# Edits to a nanobody against a heme biosynthesis enzyme from Planctomycetaceae

The target was an enzyme of heme biosynthesis from Planctomycetaceae, or possibly one domain of it.

Target sequence: MSRLEKLKQMLQETPQDSFLRYALALELVKAGETTSGLEALDSLIADDPDYVAAYFQKAQVLAEDEQTVLAREACQAGIVAAKRVGDAHAAGEMTAFLETLED

Starting nanobody, numbered sequentially along the chain: DVQLVESGGGLVQPGGSLRLSCAASGFTSSLPVMGWFRQAPGKEREFIGAILLLVDLTFYAVSEWGRFTISRDNSKNTLYLQMNSLRPEDTAVYYCAAARRPDSMQRGTNVYWGQGTLVTVSS

Modelled complex:
Amino acid sequence: MSRLEKLKQMLQETPQDSFLRYALALELVKAGETTSGLEALDSLIADDPDYVAAYFQKAQVLAEDEQTVLAREACQAGIVAAKRVGDAHAAGEMTAFLETLED
Amino acid sequence: DVQLVESGGGLVQPGGSLRLSCAASGFTSSLPVMGWFRQAPGKEREFIGAILLLVDLTFYAVSEWGRFTISRDNSKNTLYLQMNSLRPEDTAVYYCAAARRPDSMQRGTNVYWGQGTLVTVSS
């Protein structure tokens, strides 16, 4: 059974588990299903807007796909989310990443 | 019962590296996720990262991006945390953790904890 199949099976038991949804999104991207992976990250963010790692991962995937404008937007949203939950270290890391995406 | 025993802590110079180990016993093979946390003096316990055991897939806190690596030895039921480019602010007690629910791991709720191992980063 593939990693994707195992993750989907685990999600059948706990469909709202944000960590498993995040894991599935990352595995979709690794498998080359980037559009599906980004859609999964967007759905996760919609349901759990405080899930800071999803924004950062979305920004990284978009940047690697050369969608720099969207990558910057995702990263900026992630900084806002990190500050909202009081995670200064995450906000700092994403700020540094955002600076690598300028121009 | 689940037992987690950390080791490998100690004194290390800034810029150095250290590998922590967590020996797991009991019913840990029935738990889907293991991970690492740390607690610096006077601070709340912080999530570092986790591994989903059934799929051997690792995840890290945004704050730890790029410096830390989680791995395991499948034959010894042992979890590792490789820490590189260590800084004085990495000084903390490091805890191994296991959970029945993956999202509980990230939040640090309903988690089985080890005893902790102290890492001091100082010249």

All structures and effects on binding were computed, and none was tested by experiment.

## V33M+L52F

The first mutant, V33M+L52F, was expected to be a much weaker binder than the starting design, which served as the reference. Leu52 in CDR2 had packed against target Phe19 and Leu20, whereas Val33 in CDR1 only grazed Phe19. The mutant could not be placed reliably on the target. Larger side chains may have crowded this hydrophobic patch, although neither edit was isolated.

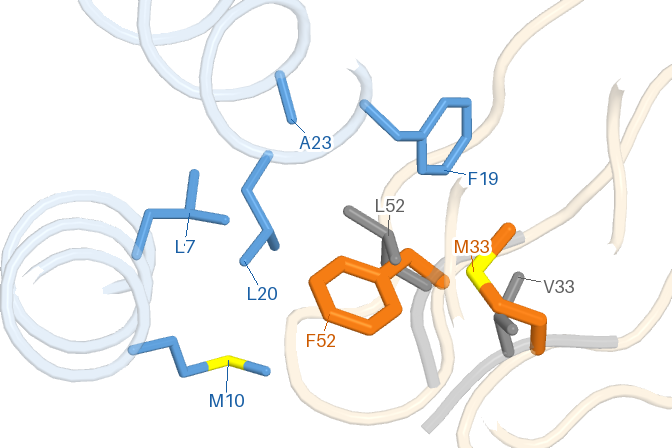
V33M+L52F near target Phe19 and Leu20, with old side chains in gray, new ones in orange and target residues in blue. In every panel, a dashed line is a polar contact in that particular model; only those that persist from model to model count as bonds in the text.

## L57I

L57I was predicted to leave binding about unchanged and was not kept. In CDR2, Leu57 had rested against target Arg3, and isoleucine reached Leu7 and Glu27 as well. The position evidently tolerated a differently branched aliphatic chain, but the extra contacts brought no clear benefit.

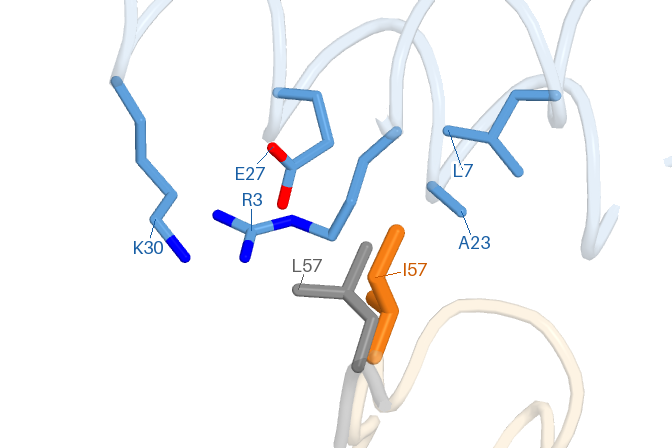
L57I beside target Arg3, Leu7 and Glu27.

## L57H

By the model, L57H made the nanobody less likely to bind. Leucine had packed against target Arg3, but with histidine no dependable binding pose emerged. A polar ring may have been a poorer partner for the aliphatic stretch of that arginine.

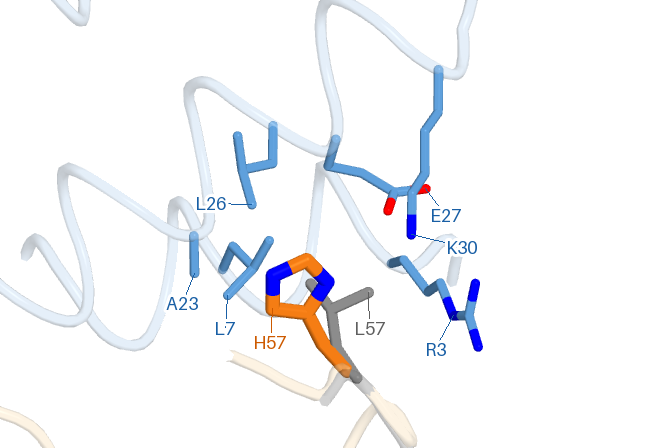
L57H laid onto the reference pose, near target Arg3, Ala23 and Glu27.

## L54E+R100K

L54E+R100K was expected to enhance affinity, and this mutant became the reference. Leu54 in CDR2 had packed against target Met10, whereas glutamate only brushed Met10 and Lys6. The neighboring binder residue Val55 lost its contact with target Leu7, and position 100 in CDR3 made no stable contact before or after. A negative charge near Lys6 may have helped, but the contacts did not explain the gain, and neither edit could be credited alone.

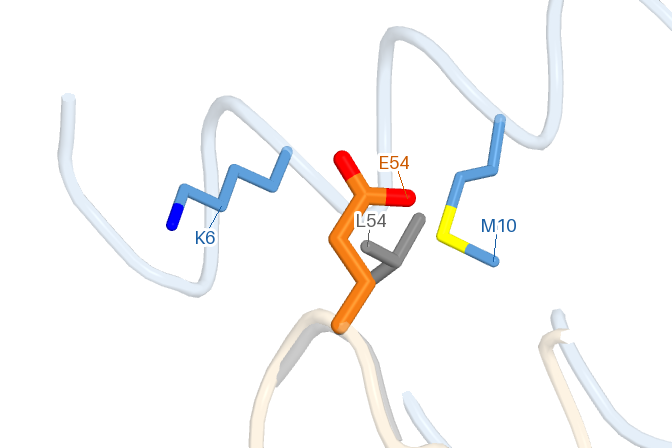
L54E beside target Lys6 and Met10.

## P102R

The CDR3 edit P102R was predicted to weaken binding greatly. Pro102 had nestled against target Asp17, Phe19 and Leu20, and the mutant had no well-defined placement. Although arginine could in principle pair with Asp17, the compact proline ring and its restraint on the loop probably mattered more.

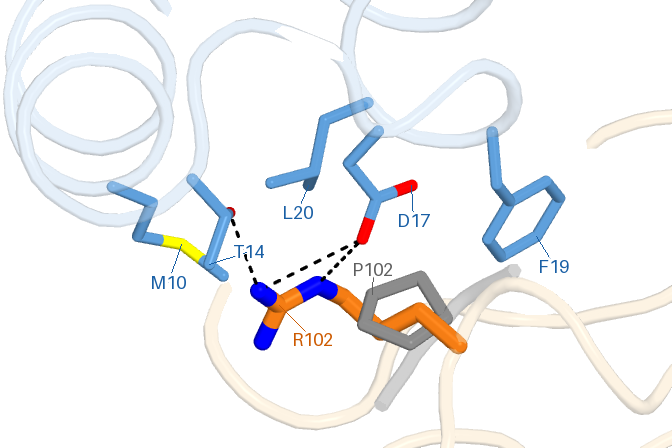
P102R near target Asp17, Phe19 and Leu20.

## L52V+Q106I

A large reduction in affinity was expected from L52V+Q106I. Leu52 had contacted target Phe19 and Leu20, while Gln106 in CDR3 lay against target Phe19 and Tyr51 and hydrogen-bonded to the latter. No trustworthy complex was obtained. Valine has a shorter reach and the isoleucine side chain cannot hydrogen-bond, so either edit could have loosened the fit around Phe19.

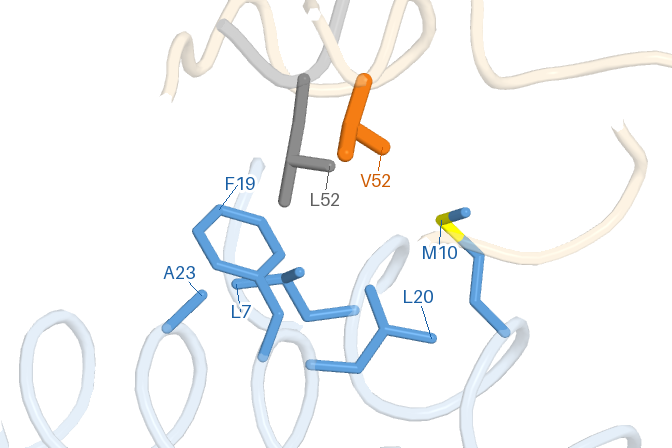
L52V near target Phe19 and Leu20.

## P102F

With P102F, the nanobody was far less likely to bind, according to the model. Its position on the target became uncertain, so no new contacts could be assigned. Phenylalanine was hydrophobic but apparently could not replace proline against target Asp17, Phe19 and Leu20, which suggested a need for small size or a constrained backbone.

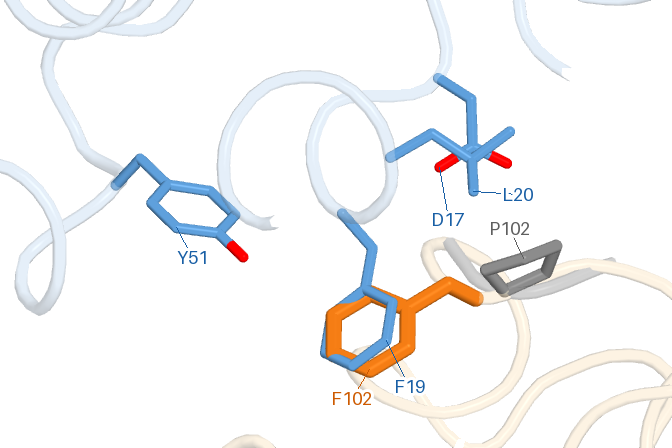
P102F superimposed on the reference pose, with target Asp17, Phe19, Leu20 and Tyr51.

## D103H

D103H was predicted to weaken binding. Asp103 in CDR3 had packed against target Asp17 and formed a backbone hydrogen bond to it, despite their like charges. Histidine kept both interactions, removed the charge conflict and added a hydrogen bond. These seemingly favorable changes did not account for the outcome, and aspartate was retained.

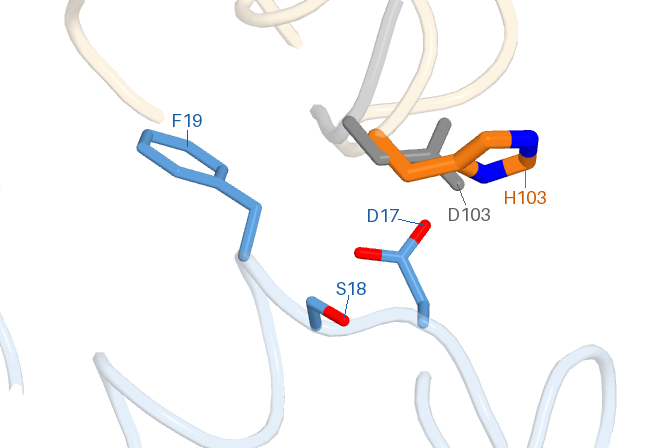
D103H beside target Asp17, Ser18 and Phe19.

## L57D+P102F

The L57D+P102F mutant was expected to be a far weaker binder. It replaced the leucine against target Arg3 and the proline against target Asp17, Phe19 and Leu20, and yielded no credible pose. Because P102F had fared similarly alone, the effect of aspartate at position 57 remained unknown.

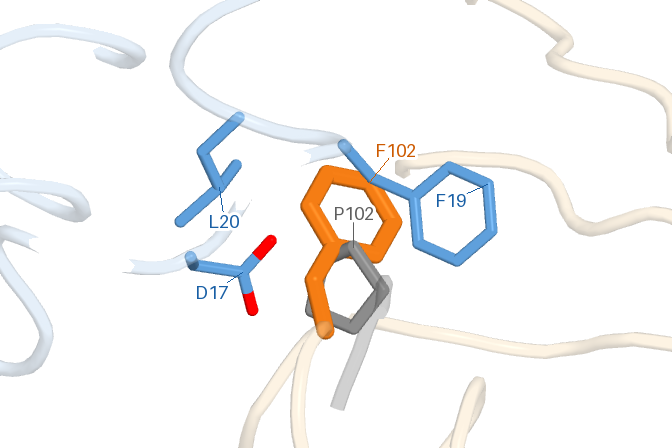
P102F in the double mutant, near target Asp17, Phe19 and Leu20.

## P102V+D103N

Together, P102V+D103N were expected to reduce affinity sharply. Both original residues had touched target Asp17, with proline also covering Phe19 and Leu20, and the mutant's binding geometry was unresolved. Since valine is close to proline in size, the result hinted that the ring itself mattered, although D103N may have contributed.

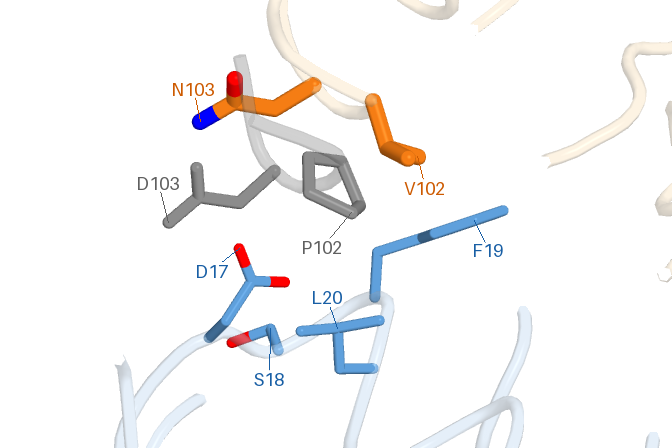
P102V+D103N near target Asp17, Phe19 and Leu20.

## D56I+F59Y

Weaker binding was predicted for the CDR2 pair D56I+F59Y. Position 56 kept its hydrogen bond to target Arg3, a backbone interaction. Phe59 had packed against target Phe19, Tyr22, Ala23 and Leu26, whereas tyrosine kept the first two and exchanged the others for Ala53. Binder Leu57 picked up the Ala23 contact. The added hydroxyl may have shifted the ring from its nonpolar seat, but an effect of D56I could not be excluded.

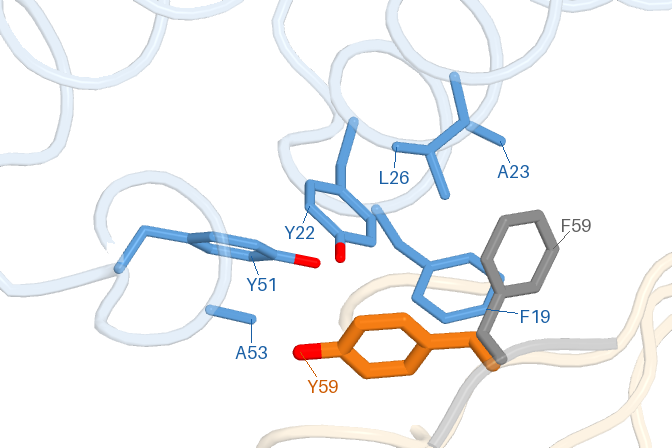
F59Y among target Phe19, Tyr22, Ala23, Leu26 and Ala53.

## L52T+V55I

The model rated L52T+V55I much less likely to bind. Leu52 had covered target Phe19 and Leu20, while Val55 touched target Lys6 and made a backbone hydrogen bond to Arg3. The mutant found no convincing orientation. Small, polar threonine plausibly suited the hydrophobic patch poorly, though the added bulk at position 55 could also have been responsible.

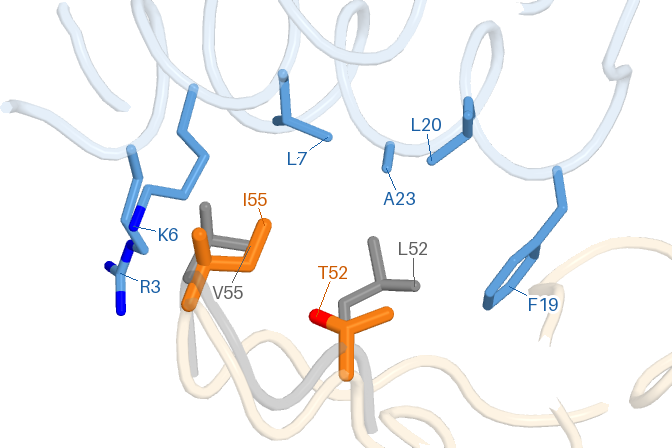
L52T+V55I with target Arg3, Lys6, Phe19 and Leu20.

## R101I+M105L

R101I+M105L was predicted to strengthen binding, and both CDR3 edits joined L54E+R100K in the reference. Position 101 only skimmed target Asp17 before and after, and position 105 had no persistent contact in either design. The contacts thus offered no explanation, though an indirect effect on loop shape was possible.

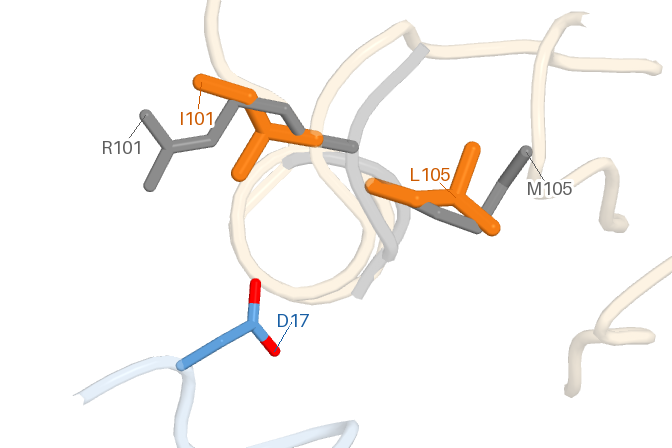
R101I+M105L with target Asp17.

## L57W+R107V

Relative to the new reference, L57W+R107V was expected to reduce affinity. Leu57 had by then lain against target Arg3 and Glu27. Tryptophan left Arg3, spread across Phe19, Tyr22, Ala23, Leu26 and Glu27, and hydrogen-bonded to Glu27, while binder Phe59 lost its contacts with Ala23 and Leu26. In CDR3, R107V removed a salt bridge to target Asp48. Competition between the two binder rings, the lost charge pair, or both may have outweighed the new contacts.

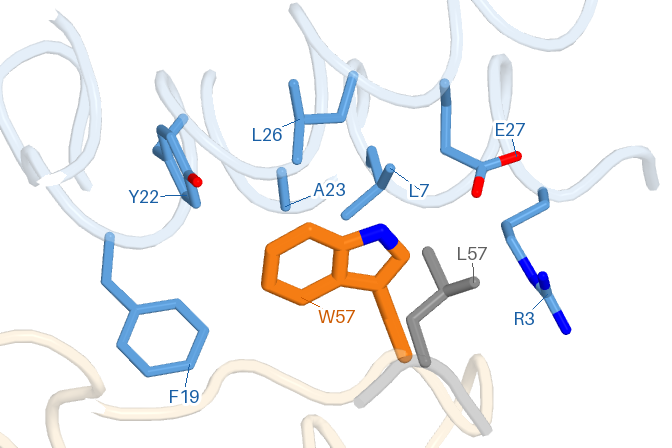
L57W near target Arg3, Phe19, Tyr22, Ala23, Leu26 and Glu27.

## E54R+R107S

E54R+R107S gave a mutant expected to be a weaker binder. In the current reference, Glu54 formed a salt bridge with target Lys6. Arginine lay against target Met10 instead, and binder Val55 regained its contact with target Leu7. Ser107 could not maintain the salt bridge to target Asp48. The loss of complementary charges was a plausible cause, but the two sites could not be weighed separately.

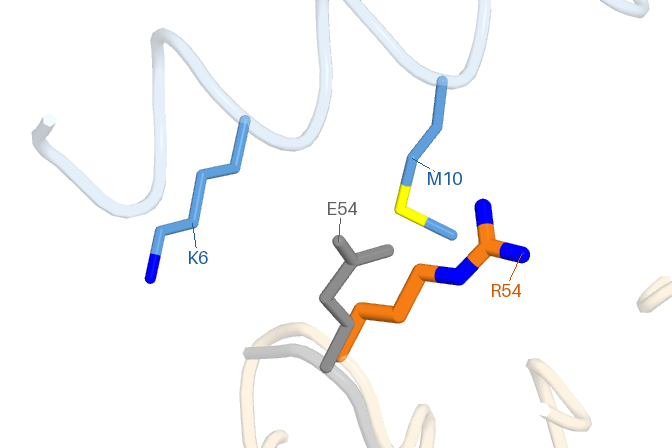
E54R beside target Lys6 and Met10.

## L57M

L57M was expected to enhance affinity and was carried forward. Where leucine had contacted target Arg3 and Glu27, methionine packed against Arg3, Leu7 and Ala23. Binder Val55 also recovered its contact with Leu7, and Phe59 kept its partners. Isoleucine had reached Leu7 without benefit, so the advantage may have come from how a flexible, unbranched chain fitted the whole site.

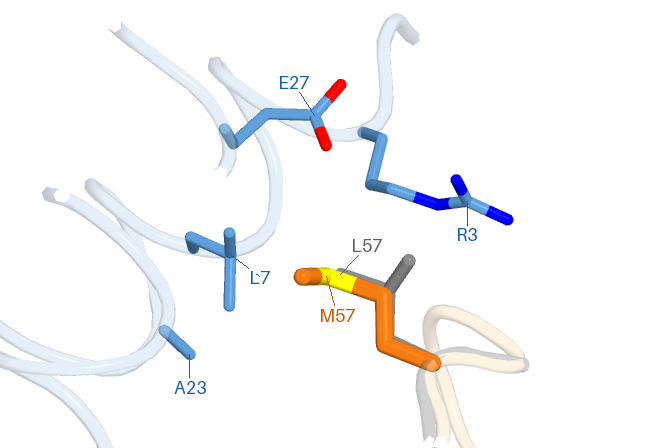
L57M among target Arg3, Leu7, Ala23 and Glu27.

## L54E+L57M+R100K+R101I+M105L

The best design overall carried these five edits and was expected to be a much stronger binder than the starting nanobody. Its interface was modeled with confidence.

Final sequence: DVQLVESGGGLVQPGGSLRLSCAASGFTSSLPVMGWFRQAPGKEREFIGAILLEVDMTFYAVSEWGRFTISRDNSKNTLYLQMNSLRPEDTAVYYCAAAKIPDSLQRGTNVYWGQGTLVTVSS

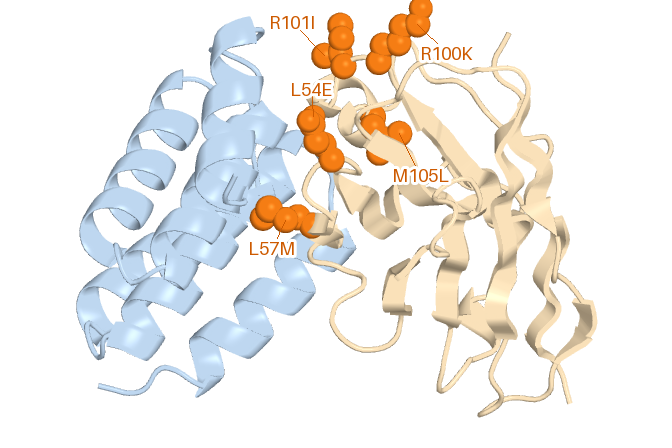
The final complex, with the target in pale blue, the binder in pale orange and side chains that differ from the start as orange spheres.

The predictions favored a binder that surrounded target Phe19 with Ala50, Leu52, Phe59, Pro102 and Gln106. The case for proline at 102 was clearest, since two single replacements greatly weakened predicted binding. Leucine at 52, phenylalanine at 59 and a hydrogen-bonding glutamine at 106 also appeared preferable, although that evidence came from paired edits. Framework residues Val62 and Ser63 extended the interface toward target Phe56 and His89 but were never varied.

Near target Arg3 and Leu7, the predictions favored methionine at binder position 57, alongside backbone hydrogen bonds at 55 and 56. They also preferred Asp103 to histidine and, less directly, supported Glu54 near target Lys6 and Arg107 opposite target Asp48. The changes to avoid, by the model, were replacing Pro102, altering the size or polarity of Leu52, placing a ring at 57, and giving up those complementary charges.